# Minibinder edits against ribosomal protein bS6

The target was the bacterial small ribosomal subunit protein bS6.

Target sequence: MRRYETIFILRPDLGESIQKEAIRRFEGIVRASAGEMIETDEWGFRELAYHIKGERRGFYVRLDYGGNGATMNEIERNLKLSDSVLRYLSVLVDSDIEPATVRAELEAHRRRNAEARAAAEAARAAAEAARVAAAEAFDVSQHSLAEDASPESEFEQEAPSEEADSAVPNGEDDEQP

Starting binder: GFEFTVRLSPDQPMPEDEARRRAESVVRRAEEEGKSEEEAREDLALAFVRYGGRIVVEIREVR

Backbone model:
Amino acid sequence: MRRYETIFILRPDLGESIQKEAIRRFEGIVRASAGEMIETDEWGFRELAYHIKGERRGFYVRLDYGGNGATMNEIERNLKLSDSVLRYLSVLVDSDIEPATVRAELEAHRRRNAEARAAAEAARAAAEAARVAAAEAFDVSQHSLAEDASPESEFEQEAPSEEADSAVPNGEDDEQP
Amino acid sequence: GFEFTVRLSPDQPMPEDEARRRAESVVRRAEEEGKSEEEAREDLALAFVRYGGRIVVEIREVR
């Protein structure tokens, strides 16, 4: 099975619902033409490198799929007929692939990207925690200074509130063996 | 027909052989379909749009 990549650009004024419907239609053409989808990438709105039909922006979509020349030709025939499509291009990426192998490679790549993203988020969270800890350490320092300035306020804290009457030790002195 | 040159930045992710094959595929198809030099240039720009100028293909019509 050959691997093809078809990139197409949709008009910028279609709206999300019509965009998704168009993408699903072209994916369906791949499957109906003895092809097999590998990946669909919605690259989003981008400025056009060249003006196309008076438009300065378009919605970029990439279809990555396995099939044969008839598969690719049928997709392009439908893209050419669509008023929603500003431009398209298909490229033969590889002349002999197994789609399951290509999907496994893509999944491994996604896993590595997710791990990198999680690491970046953890690093950001650690930096925020360090900043908060530094702020708390400063506050504790100021609070300690205030405590030194009030030596008689004993009770506020430990103050033996003691409570100690506590009962605590009743019998626990049992250092008894 | 068309001649083309592929220029690669050192840090781009695609192997040089792959970039040349991709460009050749685009150029050969443009020749078969009778596209103008400008149309072929636009196709090449689309084929490499993901690489943000780190892969540049220059094209010229020759006889």

All structures and binding outcomes here were predicted by computation, and none was measured.

## The target's Tyr50 and Arg87

Round 1 made Ser25Leu in binder helix 1 and Glu42Arg in helix 2. Ser25 had grazed the target's Val91 and Leu92, while Glu42 lay against its Tyr50 and formed a salt bridge with its Arg87. Predicted binding was reduced. The binder shifted, and Arg42 put a positive charge beside target Arg87, probably turning attraction into repulsion.

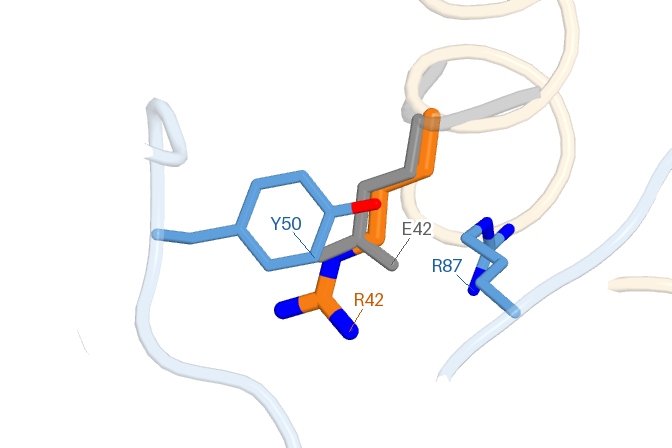
Glu42Arg beside target Tyr50 and Arg87, with the old side chain gray, the new one orange and target residues blue. Dashes in these pictures mark polar contacts in a single prediction; a bond that most other predictions lack is treated as absent in the text.

Round 2 paired Glu42Gln, at the same salt bridge, with Ala47Thr, where alanine had just reached target Leu89. The pair was predicted to destabilize the complex greatly. Gln42 kept target Tyr50 but lost Arg87, and Thr47 made only glancing contacts, so the missing charge was a likely cause.

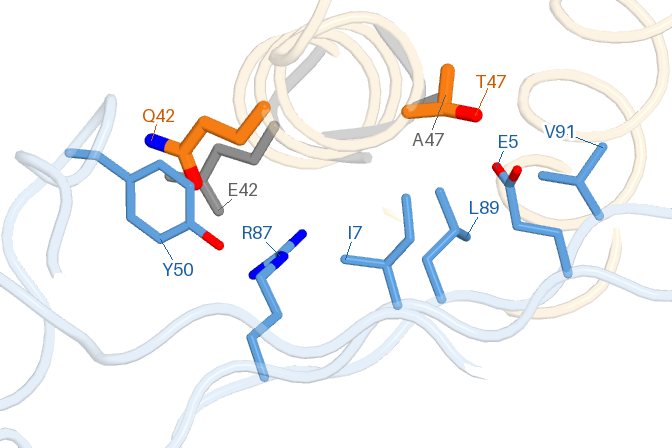
Glu42Gln and Ala47Thr with target Glu5, Ile7, Tyr50, Arg87, Leu89 and Val91.

## The target's Glu5 and Leu89

Round 3 combined Arg22Glu and Asp43Asn. Arg22, in helix 1, had paired with target Glu5 and touched Val91; Asp43, in helix 2, had paired with target Arg87 and touched Leu89. Predicted binding fell sharply. No reliable binding arrangement emerged, perhaps because both edits removed a complementary charge.

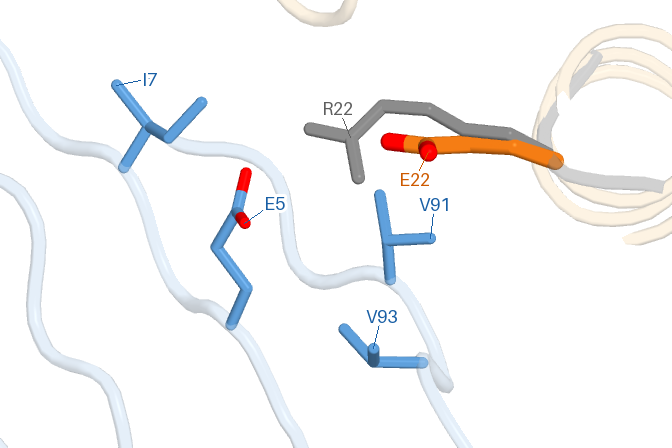
Arg22Glu, laid onto the earlier design's pose, with target Glu5, Ile7, Val91 and Val93.

In round 4, Val26Lys replaced a residue resting on target Leu89, and Arg41Glu replaced one resting on target Tyr50. Predicted binding was greatly reduced, and the binder's placement became uncertain. Lysine may have suited the nonpolar leucine poorly, though either edit could have been responsible.

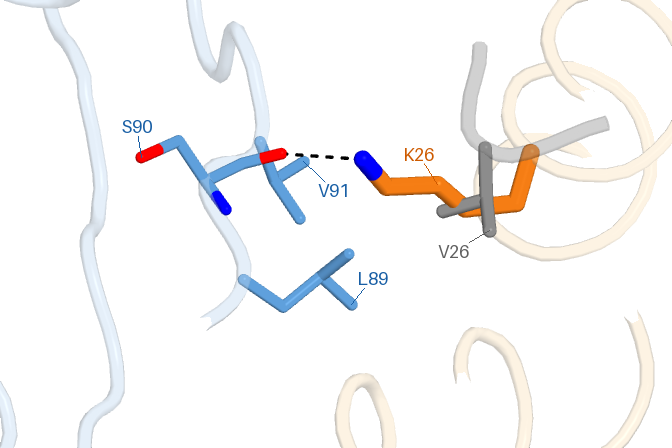
Val26Lys near target Leu89, Ser90 and Val91.

## The target's Glu76 and hydrophobic patch

Round 5 introduced Arg29Leu and Leu46Val. Arg29 had formed a salt bridge with Glu76 on a target helix, and Leu46 had nestled among target Ile7, Ile9, Tyr60, Arg87, Tyr88 and Leu89. The edits were predicted to destabilize the complex. Leu29 only brushed the target, and Val46 retained just Ile7 and Leu89, probably being too short to fill the patch.

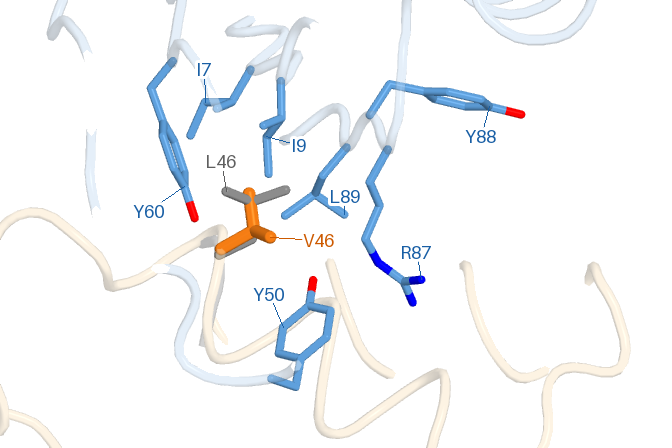
Leu46Val among target Ile7, Ile9, Tyr60, Arg87, Tyr88 and Leu89.

Round 6 tried Arg29Met, again at the Glu76 bridge, with Glu39Ile, where glutamate had skimmed target Arg87. Predicted binding was essentially unchanged, and neither edit was kept. Met29 leaned on target Met72 and Ser90, and Ile39 made a backbone hydrogen bond with Arg87. These contacts may have offset the lost bridge.

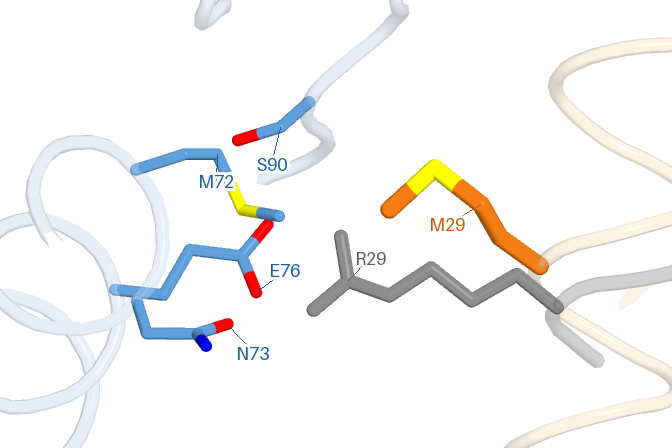
Arg29Met with target Met72, Asn73, Glu76 and Ser90.

Round 7 made Leu46Ile in the hydrophobic patch and Arg50Lys, where arginine had lain on target Trp43 near the like-charged Arg62. Predicted binding improved, and both edits entered the best design so far. Ile46 held target Ile7, Ile9, Arg87 and Leu89, exchanging Tyr60 and Tyr88 for Tyr50. Lys50 stayed on Trp43 without crowding Arg62. Better fit, less repulsion or both could have contributed.

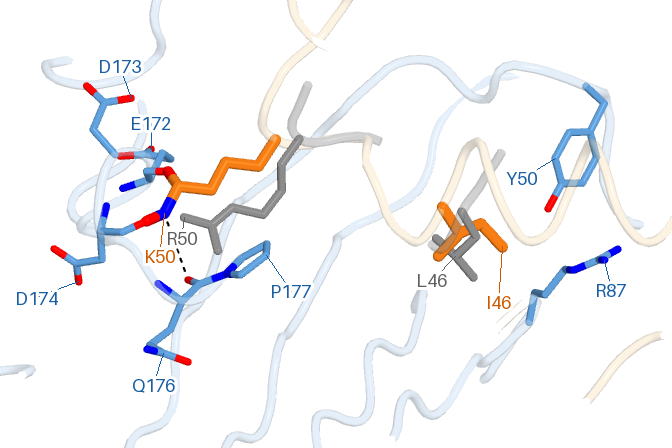
Leu46Ile and Arg50Lys with target Tyr50, Arg87 and C-terminal residues including Glu172 and Asp173.

## The target's Trp43

Round 8 brought Val26Gly and Val49Arg, replacing valines that had touched target Leu89, and target Trp43 and Tyr60, respectively. A large loss of binding was predicted. Gly26 had no side chain to cover Leu89, and Arg49 sat beside the target's positive Arg46. The binder moved and Glu42 lost its salt bridge, changes that apparently outweighed the contacts gained elsewhere.

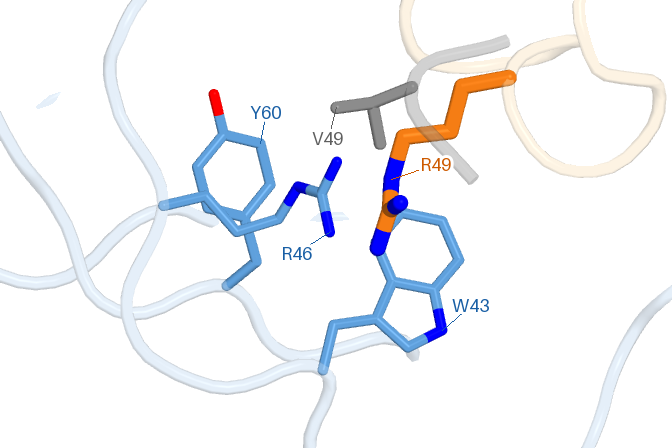
Val49Arg with target Trp43, Arg46 and Tyr60.

Round 9 tested Ala47Ser, lightly touching target Ile7 and Leu89, with Lys50Pro, on target Trp43. Predicted binding was much reduced. Ser47 made only faint contacts and Pro50 still met Trp43, but the binder shifted and Ile46 left target Leu89. Proline, which lacks a backbone amide hydrogen, may have distorted helix 2.

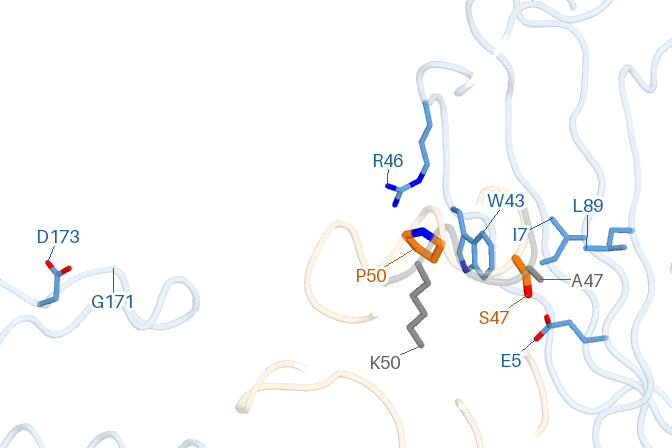
Lys50Pro and Ala47Ser with target Glu5, Ile7, Trp43, Arg46 and Leu89.

## The target's strands around Ile7 and Leu89

Round 10 joined Arg22Val, at the bridge to target Glu5, with Ile46Tyr, in the hydrophobic patch. Together they were predicted to destabilize the complex severely, leaving no dependable placement. Valine could not form the bridge, and tyrosine may have been too bulky for the patch.

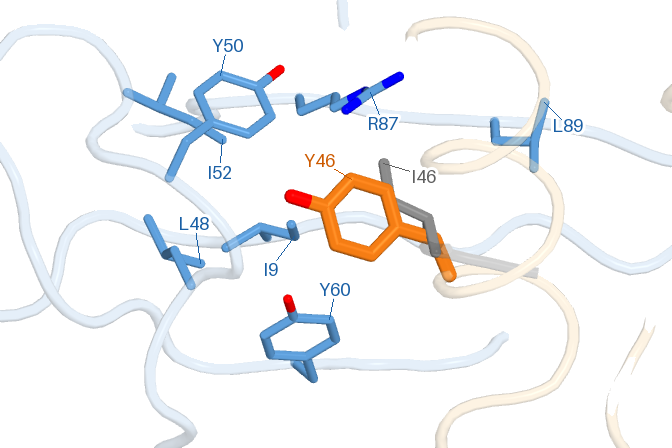
Ile46Tyr with target Ile9, Tyr50, Tyr60, Arg87 and Leu89.

Round 11 made Ser25Leu and Asp43Phe. Ser25 by then hydrogen-bonded to the backbone of target Leu92, and Asp43 still bridged to Arg87 and touched Leu89. The edits were predicted to stabilize the complex, and both were carried forward. Phe43 lay on target Leu89, while Leu25 brushed Val91, Leu92 and Val93. The binder shifted, bringing Val49 onto target Arg46 and taking Ile46 off Tyr50 and Arg87. Nonpolar packing may have repaid the lost polar bonds. Ser25Leu had also appeared in round 1, suggesting that its effect depended on, or was outweighed by, its partner.

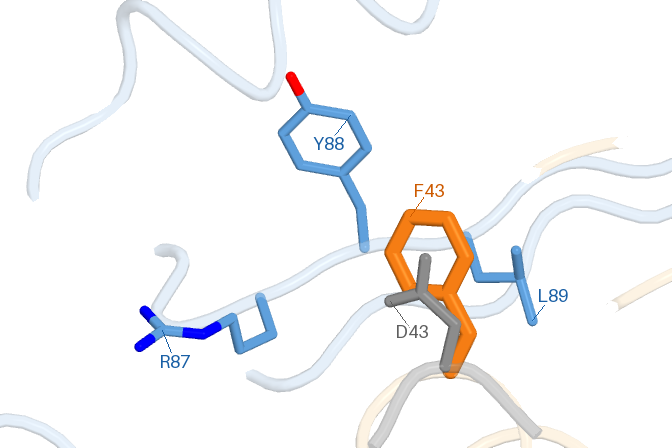
Asp43Phe with target Arg87, Tyr88 and Leu89.

Round 12 added Phe43Tyr and Ala47Phe, at positions resting on target Leu89 and grazing Ile7 and Leu89, respectively. Predicted binding stayed about level, so the best design so far stood. Tyr43 kept Leu89, and Phe47 reached target Ile7, Leu89 and Val91. Val26 and Ile46 both lost Leu89, however, so the added bulk seemed to redistribute the packing.

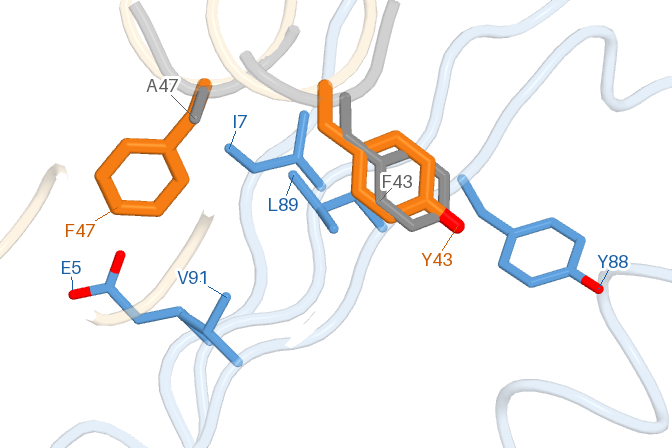
Ala47Phe and Phe43Tyr with target Glu5, Ile7, Tyr88, Leu89 and Val91.

## The target's Glu5, Arg46 and Tyr60

Round 13 combined Arg22Glu, at the Glu5 bridge, with Val49Glu, where valine had touched target Trp43, Arg46 and Tyr60. Predicted binding dropped steeply. Glu22 faced the like-charged Glu5, Glu49 lost Trp43 without forming a salt bridge to Arg46, and binder Ile46 left Leu89. Repulsion and poorer packing probably both mattered.

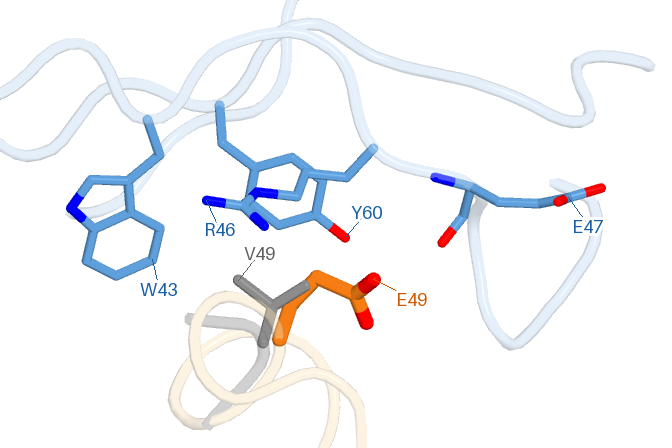
Val49Glu with target Trp43, Arg46, Glu47 and Tyr60.

Round 14 put Arg22Ile and Val49Met at those same contacts. The complex was predicted to be far less stable and had no well-defined arrangement. Losing the Glu5 bridge was again a plausible cause, which left the effect of the longer methionine unclear.

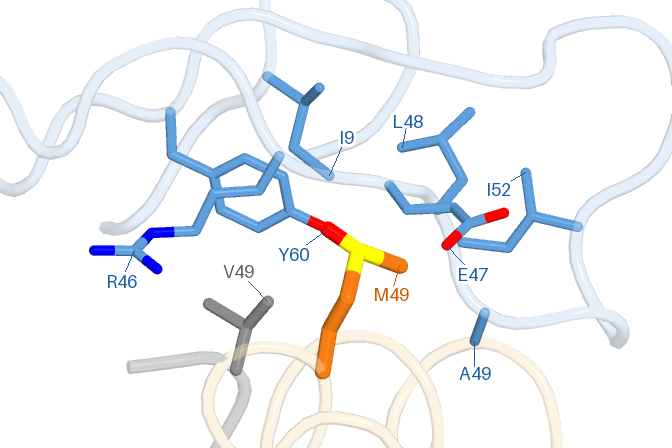
Val49Met with target Ile9, Arg46, Ile52 and Tyr60.

## The target's Arg87 to Leu89 strand

Round 15 made Val26Ala, on target Leu89, and Glu42Ile, on target Tyr50 and Arg87. Predicted binding was greatly reduced, with no trustworthy placement. Alanine offered less nonpolar surface and isoleucine could not pair with arginine, so two supports may have weakened together.

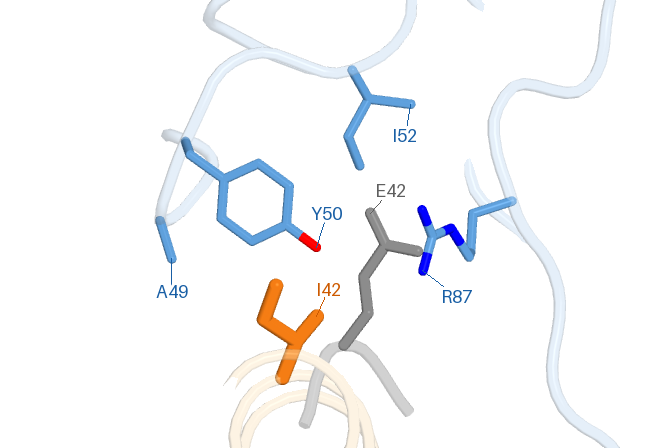
Glu42Ile with target Ala49, Tyr50, Ile52 and Arg87.

Round 16 paired Asp17Glu, at a helix 1 position with no consistent target contact, with Ile46Leu, where isoleucine had touched target Ile7, Ile9 and Leu89. A large destabilization was predicted. Glu17 likewise made no steady contact, while Leu46 kept those partners and added Tyr60 and Tyr88. The contacts did not explain the loss.

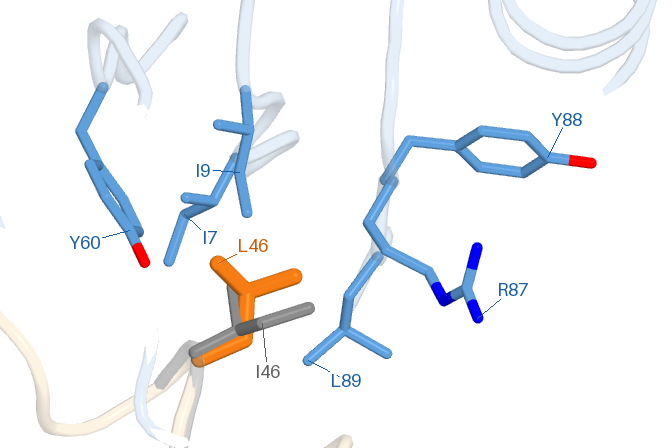
Ile46Leu with target Ile7, Ile9, Tyr60, Arg87, Tyr88 and Leu89.

## The whole interface

The best design overall came from round 11 and carried Ser25Leu, Asp43Phe, Leu46Ile and Arg50Lys. Its interface was modelled with confidence, and its predicted binding was greatly improved over the start.

Final binder: GFEFTVRLSPDQPMPEDEARRRAELVVRRAEEEGKSEEEAREFLAIAFVKYGGRIVVEIREVR

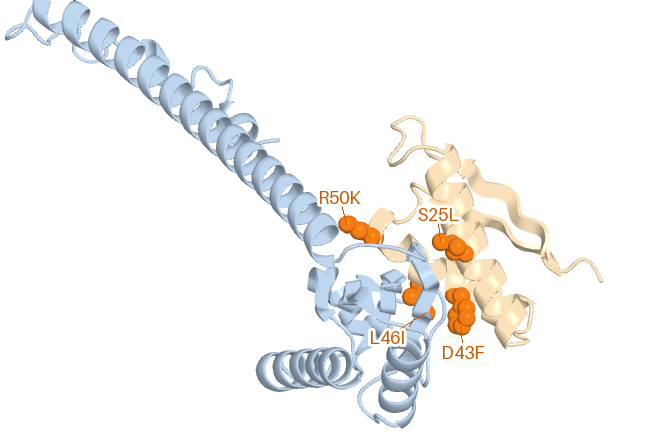
The final complex, with the target pale blue, the binder pale orange and side chains that differ from the start as orange spheres.

The predictions favored nonpolar packing on the target's strands, flanked by complementary charges, although edits always came in pairs and individual credit remained an inference. Binder position 46 suited isoleucine against target Ile7, Ile9 and Leu89. Valine at 26 and an aromatic ring at 43 also covered Leu89, with leucine at 25 nearby. Valine at 49 met target Trp43, Arg46 and Tyr60, and lysine at 50 lay on Trp43.

Among the charges, the predictions favored Arg22 opposite target Glu5 and Glu42 opposite target Arg87, since every variant replacing either lost ground. Arg29, opposite target Glu76, appeared more replaceable. They disfavored like charges facing target Glu5, Arg46 or Arg87, shrinking or charging binder position 26, valine or tyrosine at 46, and proline at 50.